# Substitutions in a minibinder against a thioredoxin family protein

The target is a thioredoxin family protein from the Terrabacteria group.

Target sequence: MGLFGFGKKKEEKAAAPCACGEDAPQMKAEPCGCGGARQVKVLGAGCKKCHELNENAQAAIAELGLEAELEYITDMDRVMGYGAMSLPALVVDGKVVSAGMVLTPAEVAAYLR

Starting binder: SNNHYLINFSKAQQEQILEFFVRELEQVRREIKAAKSKQDLLDAIEEYLIYWRPMRQFIRRHGIRLSKKIRRAYRKHRKVARKLEKILAAQ

Predicted complex (target, then binder):
């Protein structure tokens, strides 16, 4: 009877997918690999260029029909934690892919597929 | 999941971040001085405050004791920000 409380909740099934169910802390930066949603962040100080990049990222996600979480980050603690040297910046799945540019929706889409 | 993960910056990182804010404030201050139209001026003033307000919040949130260099810059920009906020309020 002690066996029924399977701590693993799953069996020898998956070679790895969805094994990210451990209680990993939420840095929001690291892709899990088993979730469907892409993690897209726009880093900005709240300037006009920063808002424009955020709007273009929204448009790119919509155009692709992509399941993505888009977050506009203006908290400088978090912004500086990514190490971007210029704003606005685009972060895709935890990686700064562009900084100091206002990408068009098509350019953002190219980073998202 | 619960996220106790707060970004803690070393003293060196805090200084680098504050230097970033000071650089941006100086750049926008030059744009304010160079503005050729009322709209350009108001846009630049808003951008200045967009950097000033988060810098203040960062210092307060982290309880930062400012280096001599940053404190001098902070006092300068505090005076500038007060003036610019009055200009915006009069619009």
């Amino acid at each position: 009877m002690g066996l029924f409380g399977f701590g693993k909740k799953k069996e020898e099934k998956a070679a790895a997918p969805c094994a990210c169910g451990e209680d990993a802390p939420q840095m929001k930066a690291e892709p899990c690999g088993c979730g469907g949603a892409r993690q897209v962040k726009v880093l900005g100080a709240g300037c006009k260029k920063c808002h424009e990049l955020n709007e273009n990222a929204q448009a790119a996600i919509a155009e692709l029909g992509l399941e993505a979480e888009l977050e506009y980050i203006t908290d400088m603690d978090r912004v500086m934690g990514y190490g971007a040297m210029s704003l606005p910046a685009l972060v895709v799945d935890g990686k700064v892919v562009s900084a100091g540019m206002v990408l068009t929706p098509a350019e953002v889409a190219a980073y998202l597929r | 999941s619960n996220n106790h993960y707060l970004i803690n910056f070393s003293k060196a990182q805090q200084e680098q971040i504050l230097e970033f804010f000071v650089r941006e404030l100086e750049q926008v201050r030059r744009e304010i001085k160079a503005a050729k139209s009322k709209q350009d001026l108001l846009d630049a003033i808003e951008e200045y405050l967009i950097y000033w307000r988060p810098m203040r919040q960062f210092i307060r949130r982290h309880g930062i004791r400012l280096s001599k260099k940053i404190r001098r810059a902070y006092r300068k920009h505090r005076k500038v920000a007060r003036k610019l906020e009055k200009i915006l309020a009069a619009q």

All structures and binding outcomes here are in silico predictions, judged by a model's score for the interface rather than by experiment.

## M55F

M55F was superior to the starting design by the score and was carried forward. Neither side chain at this position in binder helix 2 made steady target contact, so the benefit was probably indirect. The pose shifted: binder Gln13 and Gln16 gained packing against target Met85, and binder Phe21 against target Ala45, while binder Phe20 and Ile50 left target Met80 and Ala45, respectively.

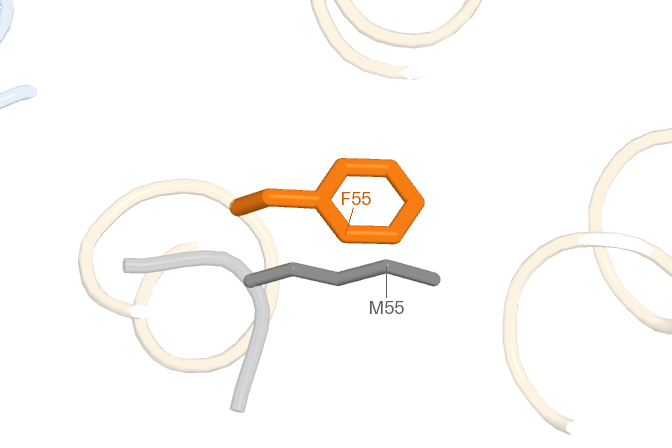
M55F, with the old side chain gray and the new one orange; target residues, blue in these close-ups, are too distant to appear. The close-ups each come from a single predicted structure, whose polar contacts are dashed; the text goes by what most predictions agree on, which may be fewer bonds.

## N8P

N8P was computed to be neutral and was not kept. This binder loop position had no lasting contact with the target as either Asn or Pro, although the pose moved.

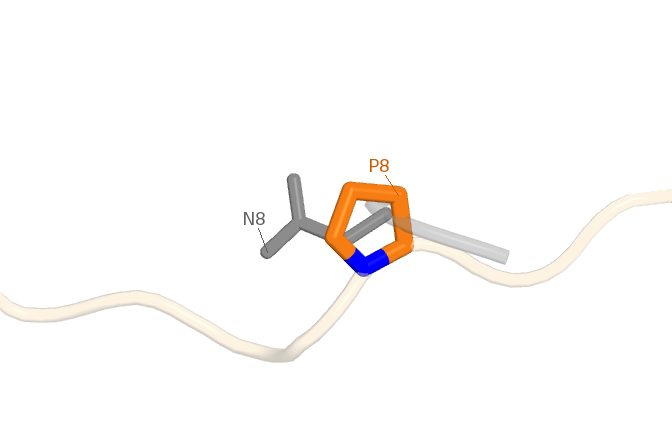
N8P, with no target residue near enough to draw.

## F9M/I50V/Y51R

This variant was inferior by the score to the best design so far and yielded no reliable pose. Binder Phe9, in a loop, had rested on target Met80, while Ile50 and Tyr51 in helix 2 had covered the target's Gly46–Cys47 loop. Shortening Ile50 and putting a charge in place of Tyr51 may have spoiled that nonpolar fit, but the three effects could not be separated.

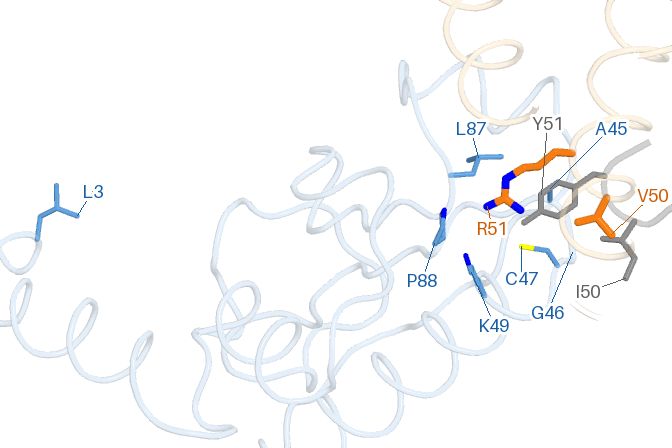
I50V and Y51R near target Ala45, Gly46, Cys47 and Lys49.

## F9M/E24Y/I50S

The combination was computed to be strongly unfavorable, and the model could not place the binder with confidence. Besides altering Phe9, it removed the charge that paired Glu24 in binder helix 1 with target Lys49, and put a small polar serine where Ile50 had met target Gly46 and Cys47. Any of these could have contributed.

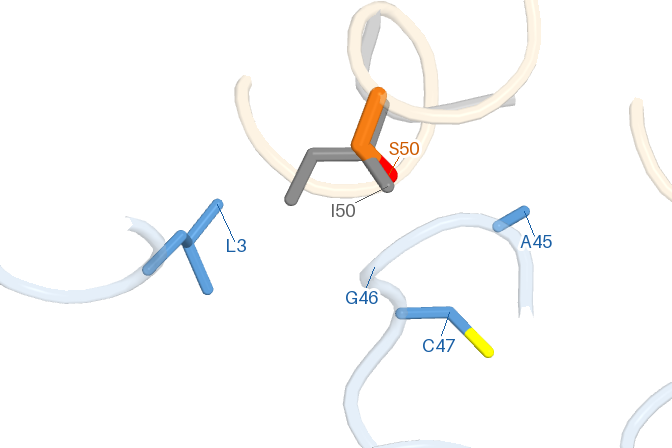
I50S laid onto the earlier pose, near target Ala45, Gly46 and Cys47.

## Y5E/I17W/H62T

By the score, this variant was level with the best design so far, and it was set aside. In binder helix 1, Trp17 kept isoleucine's contacts with target Met76, Met80 and Met85 and also reached Ala84 and Leu87. Meanwhile, target Asp77 lost its packing with binder Tyr5 and its hydrogen bond with binder His62. The extra nonpolar contact may have offset those losses.

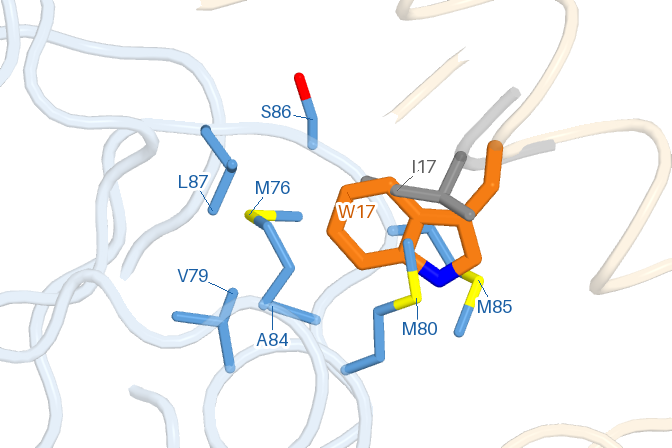
I17W among target Met76, Met80, Ala84, Met85 and Leu87.

## F21W/F58V/R61K

These substitutions were far inferior by the score, leaving no dependable pose. Binder Phe21 had lain against target Ala45 and Met76, Phe58 against Met76 and Met80, and Arg61 had formed salt bridges with Asp75 and Asp77. Enlarging one ring and removing another could have disrupted the fit around target Met76, though no substitution was tested alone.

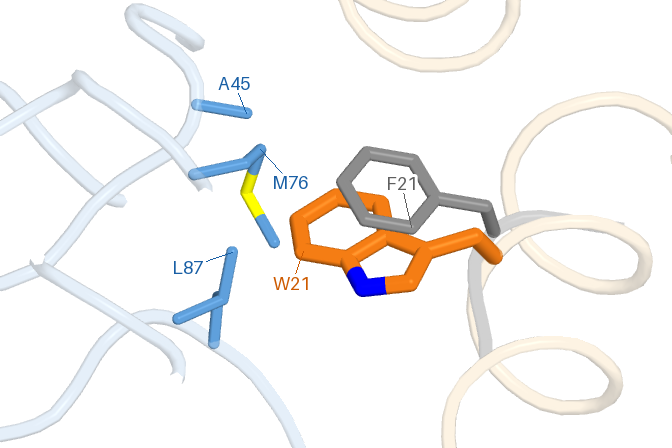
F21W laid onto the earlier pose, beside target Ala45, Met76 and Leu87.

## N2Q

N2Q made no appreciable difference to the score and was dropped. Neither residue, near the binder's N-terminus, engaged the target steadily. In the shifted pose, target Met85 traded binder Gln13 and Gln16 for packing with Phe20 and a backbone hydrogen bond with Arg23, apparently an even exchange.

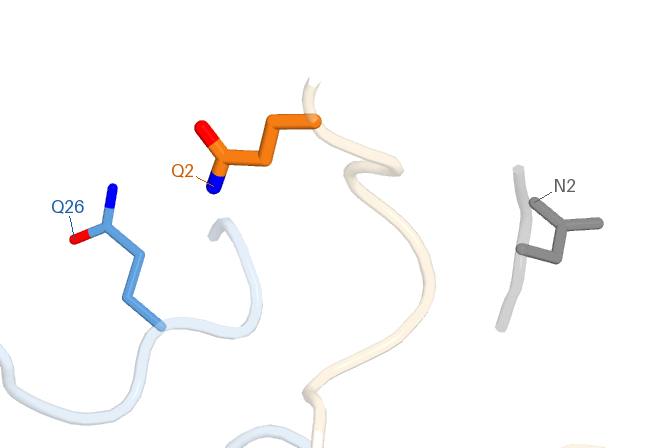
N2Q near target Gln26, with the old binder laid onto the new pose.

## F9M/I17M/F20S

This set was computed to be unfavorable, and its pose was uncertain. Binder Phe9 and Ile17 had shared target Met80, Ile17 had also touched Met76 and Met85, and Phe20 in helix 1 had covered Ser86 and Leu87. Two flexible methionines and a small serine plausibly filled this largely hydrophobic patch less well.

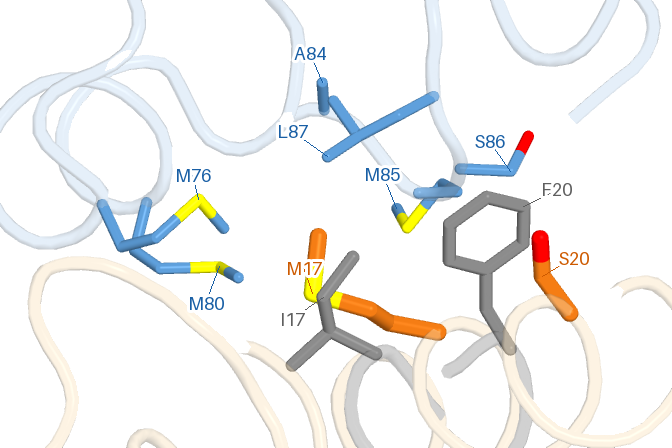
I17M and F20S facing target Met76, Met80, Met85, Ser86 and Leu87.

## E24R

E24R was inferior by the score and gave no trustworthy pose. Binder Glu24 had formed a salt bridge with target Lys49. Arginine reversed the charge, probably turning attraction into repulsion.

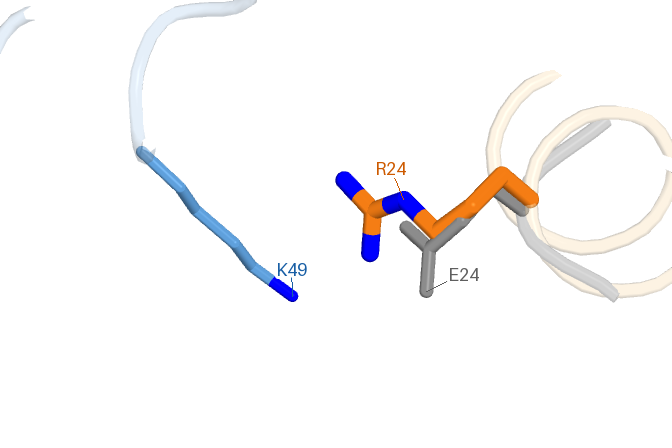
E24R laid onto the earlier pose, next to target Lys49.

## F20N

The computed effect of F20N was unfavorable, again without a settled pose. A short polar amide was presumably a poor replacement for the binder ring that had covered target Ser86 and Leu87. This suggested that losing Phe20 could also have been enough to harm the earlier variant containing F20S.

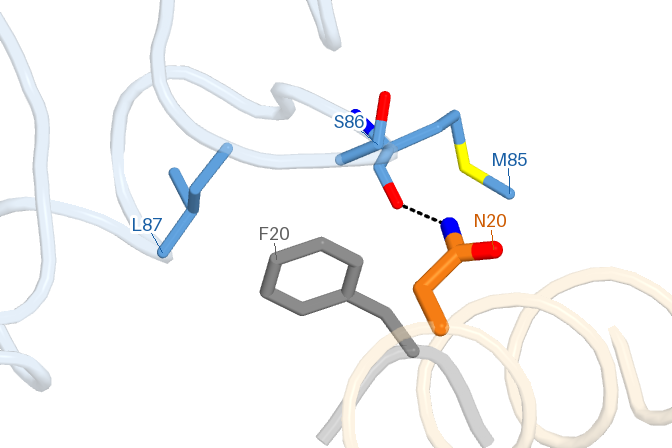
F20N beside target Met85, Ser86 and Leu87.

## F58Y

F58Y came out about even by the score and was not adopted. Tyrosine in binder helix 2 packed against target Met76 and Met80 as phenylalanine had, so the hydroxyl seemed tolerated. Binder Ile17 and Leu18 gained contacts, while the salt bridge from binder Glu24 to target Lys49 disappeared, hinting that this particular pair was dispensable.

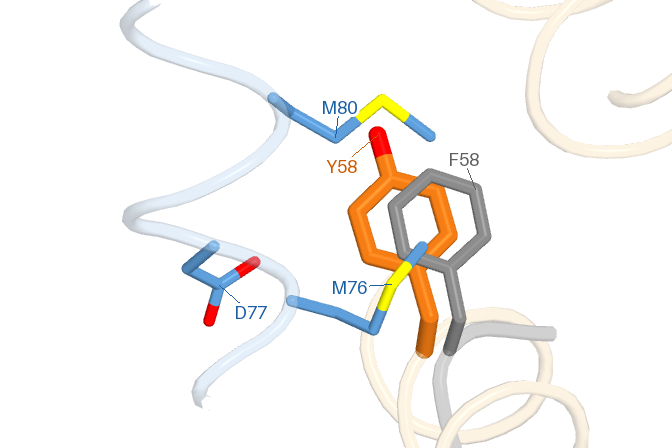
F58Y near target Met76, Asp77 and Met80.

## F9Y/P54H/R61Y

This variant was far superior by the score and became the best design so far, with M55F retained. Pro54 in binder helix 2 had only grazed target Ala45 and Met76. His54 packed against both and hydrogen-bonded to the Ala45 backbone, a suitable way to engage a loop residue whose side chain offers no polar partner.

Binder Tyr9 exchanged phenylalanine's packing on target Met80 for a hydrogen bond to Asp77. Tyr61 gave up arginine's salt bridges to target Asp75 and Asp77 and only brushed the latter. As the pose shifted, binder Phe20 took over target Met85 from Gln13, Gln16 and Ile17 and reached Met80, while binder Glu31 paired with target Lys49. The new hydrogen bonds and packing probably helped, but the gain belonged to the three substitutions together.

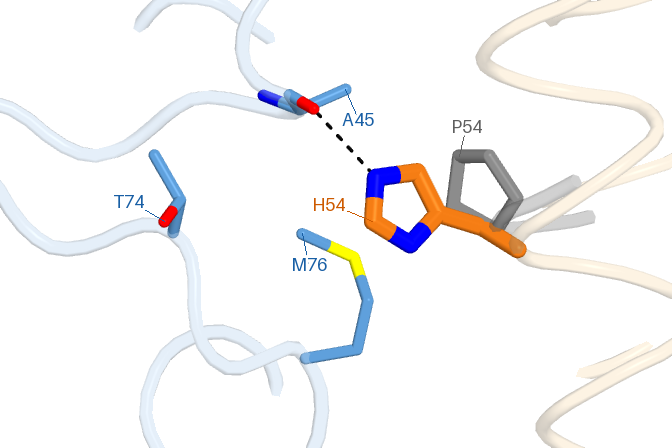
P54H beside target Ala45, Thr74 and Met76.

## H62Y

Against the new best design, H62Y was computed to be highly unfavorable. His62 in binder helix 2 had hydrogen-bonded to target Asp77, which the longer tyrosine hardly reached in a useful way. A new bond from binder Arg23 to the target's Met85 backbone evidently did not compensate.

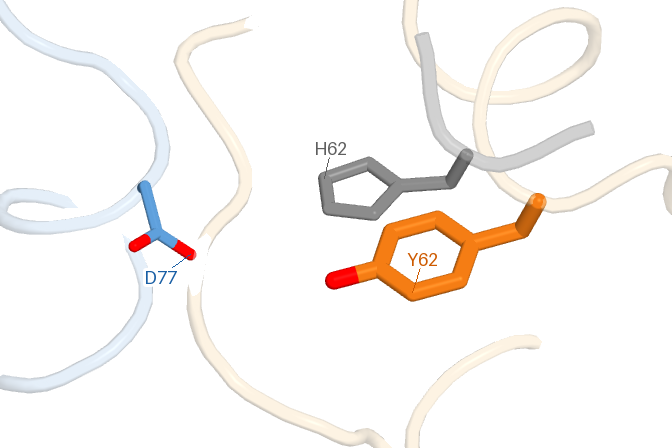
H62Y next to target Asp77.

## F20M

F20M proved inferior by the score. Binder Met20 still contacted target Met80 and Met85 but lost Ser86 and Leu87, despite new hydrogen bonds from binder Arg23 and Glu24 to that loop's backbone. Together with F20N, this suggested that the site needed the breadth of a ring as well as hydrophobicity.

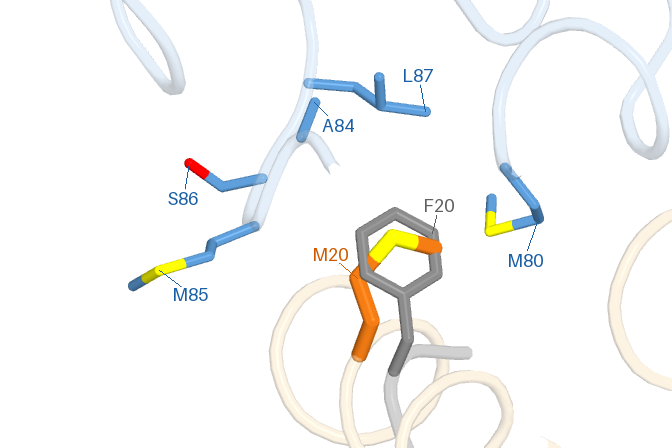
F20M against target Met80, Met85, Ser86 and Leu87.

## H62N

With H62N, the design was markedly inferior by the score. Binder Asn62 made no steady target contact, and the pose shifted. Both single substitutions here lost the bond to target Asp77, suggesting that histidine's reach and geometry mattered. H62T had been tolerated, but in an earlier design and alongside other changes, including I17W.

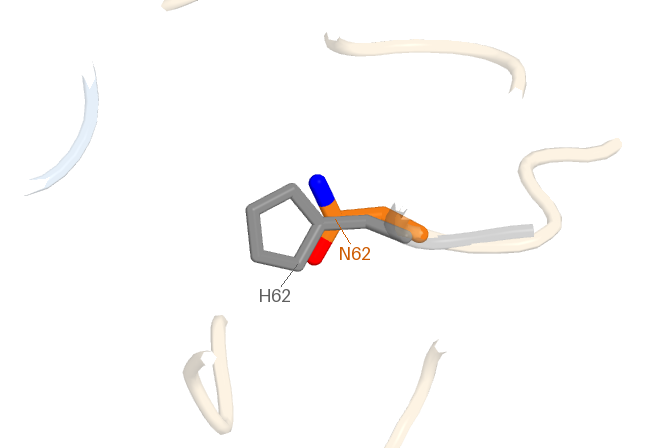
H62N, with the old binder laid onto the new pose and no target residue in range.

## H54F

H54F was computed to be very unfavorable. Binder Phe54 packed against target Ala45, Met76, Val79 and Leu87, but could not hydrogen-bond to the Ala45 backbone, and the binder adopted a different pose. Wider nonpolar contact apparently could not replace that polar anchor.

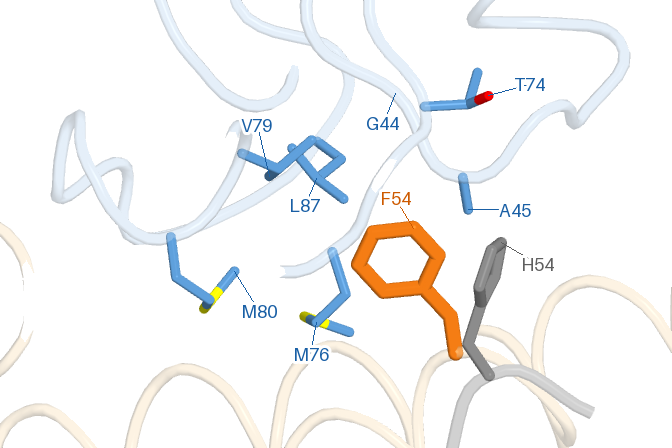
H54F among target Ala45, Met76, Val79 and Leu87.

## D43N

The score rated D43N far inferior. Asp43 in binder helix 2 had packed against target Lys48 and formed a salt bridge with it. Asparagine, similar in size but neutral, kept only a glancing contact in a shifted pose, pointing to the charge as the important feature.

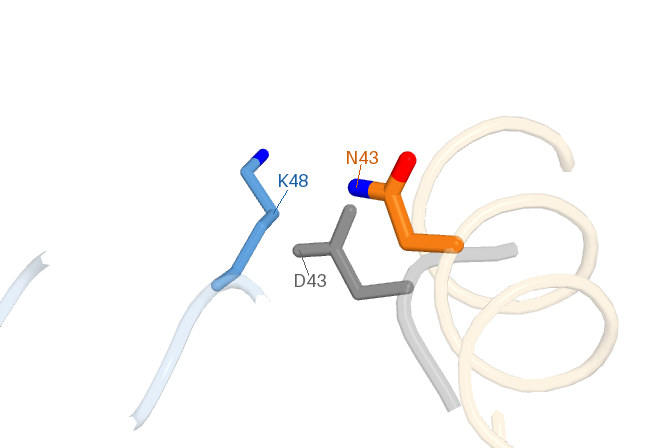
D43N beside target Lys48.

## H54N

H54N was also computed to be strongly unfavorable. Binder Asn54 preserved the hydrogen bond to the target's Ala45 backbone and the contact with Met76, but no longer packed against Ala45. Read with H54F, this implied that histidine suited the site by supplying both a ring and a hydrogen bond.

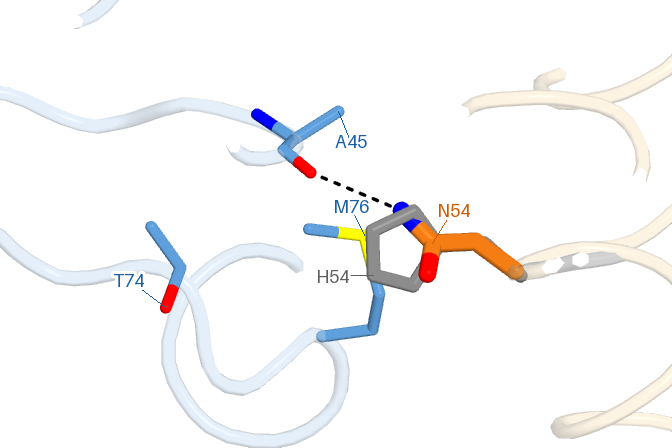
H54N near target Ala45, Thr74 and Met76.

## The best design and what the target favors

The best design overall was F9Y/P54H/M55F/R61Y, far superior to the start by the score and with a confidently predicted interface.

Final binder: SNNHYLINYSKAQQEQILEFFVRELEQVRREIKAAKSKQDLLDAIEEYLIYWRHFRQFIRYHGIRLSKKIRRAYRKHRKVARKLEKILAAQ

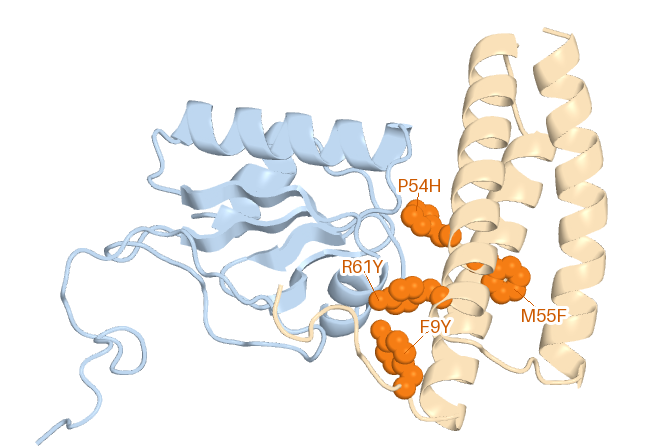
The final complex, with the target pale blue, the binder pale orange and the substituted side chains as orange spheres.

The predictions favored a hydrophobic center: binder Phe20 spanning target Met80 and the Met85–Leu87 loop, Ile17 on Met80, and Phe21 on Met76. At the target's Ala45–Cys47 loop, they favored binder His54 for its combined packing and backbone hydrogen bond. Binder Ile50 and Tyr51 also covered that loop, though they were changed only in combinations. Phe55 helped without steady target contact.

Around this center, the predictions favored hydrogen-bond donors for target Asp77, namely binder His62 and probably Tyr9, and acidic partners for the target's lysines: binder Asp43 for Lys48, with Glu31 and Glu47 pairing with Lys49. They argued against replacing the ring at binder position 20 with a polar or flexible side chain, giving up either of histidine's roles at 54, losing the hydrogen bond at 62, neutralizing Asp43, or placing a positive charge opposite target Lys49.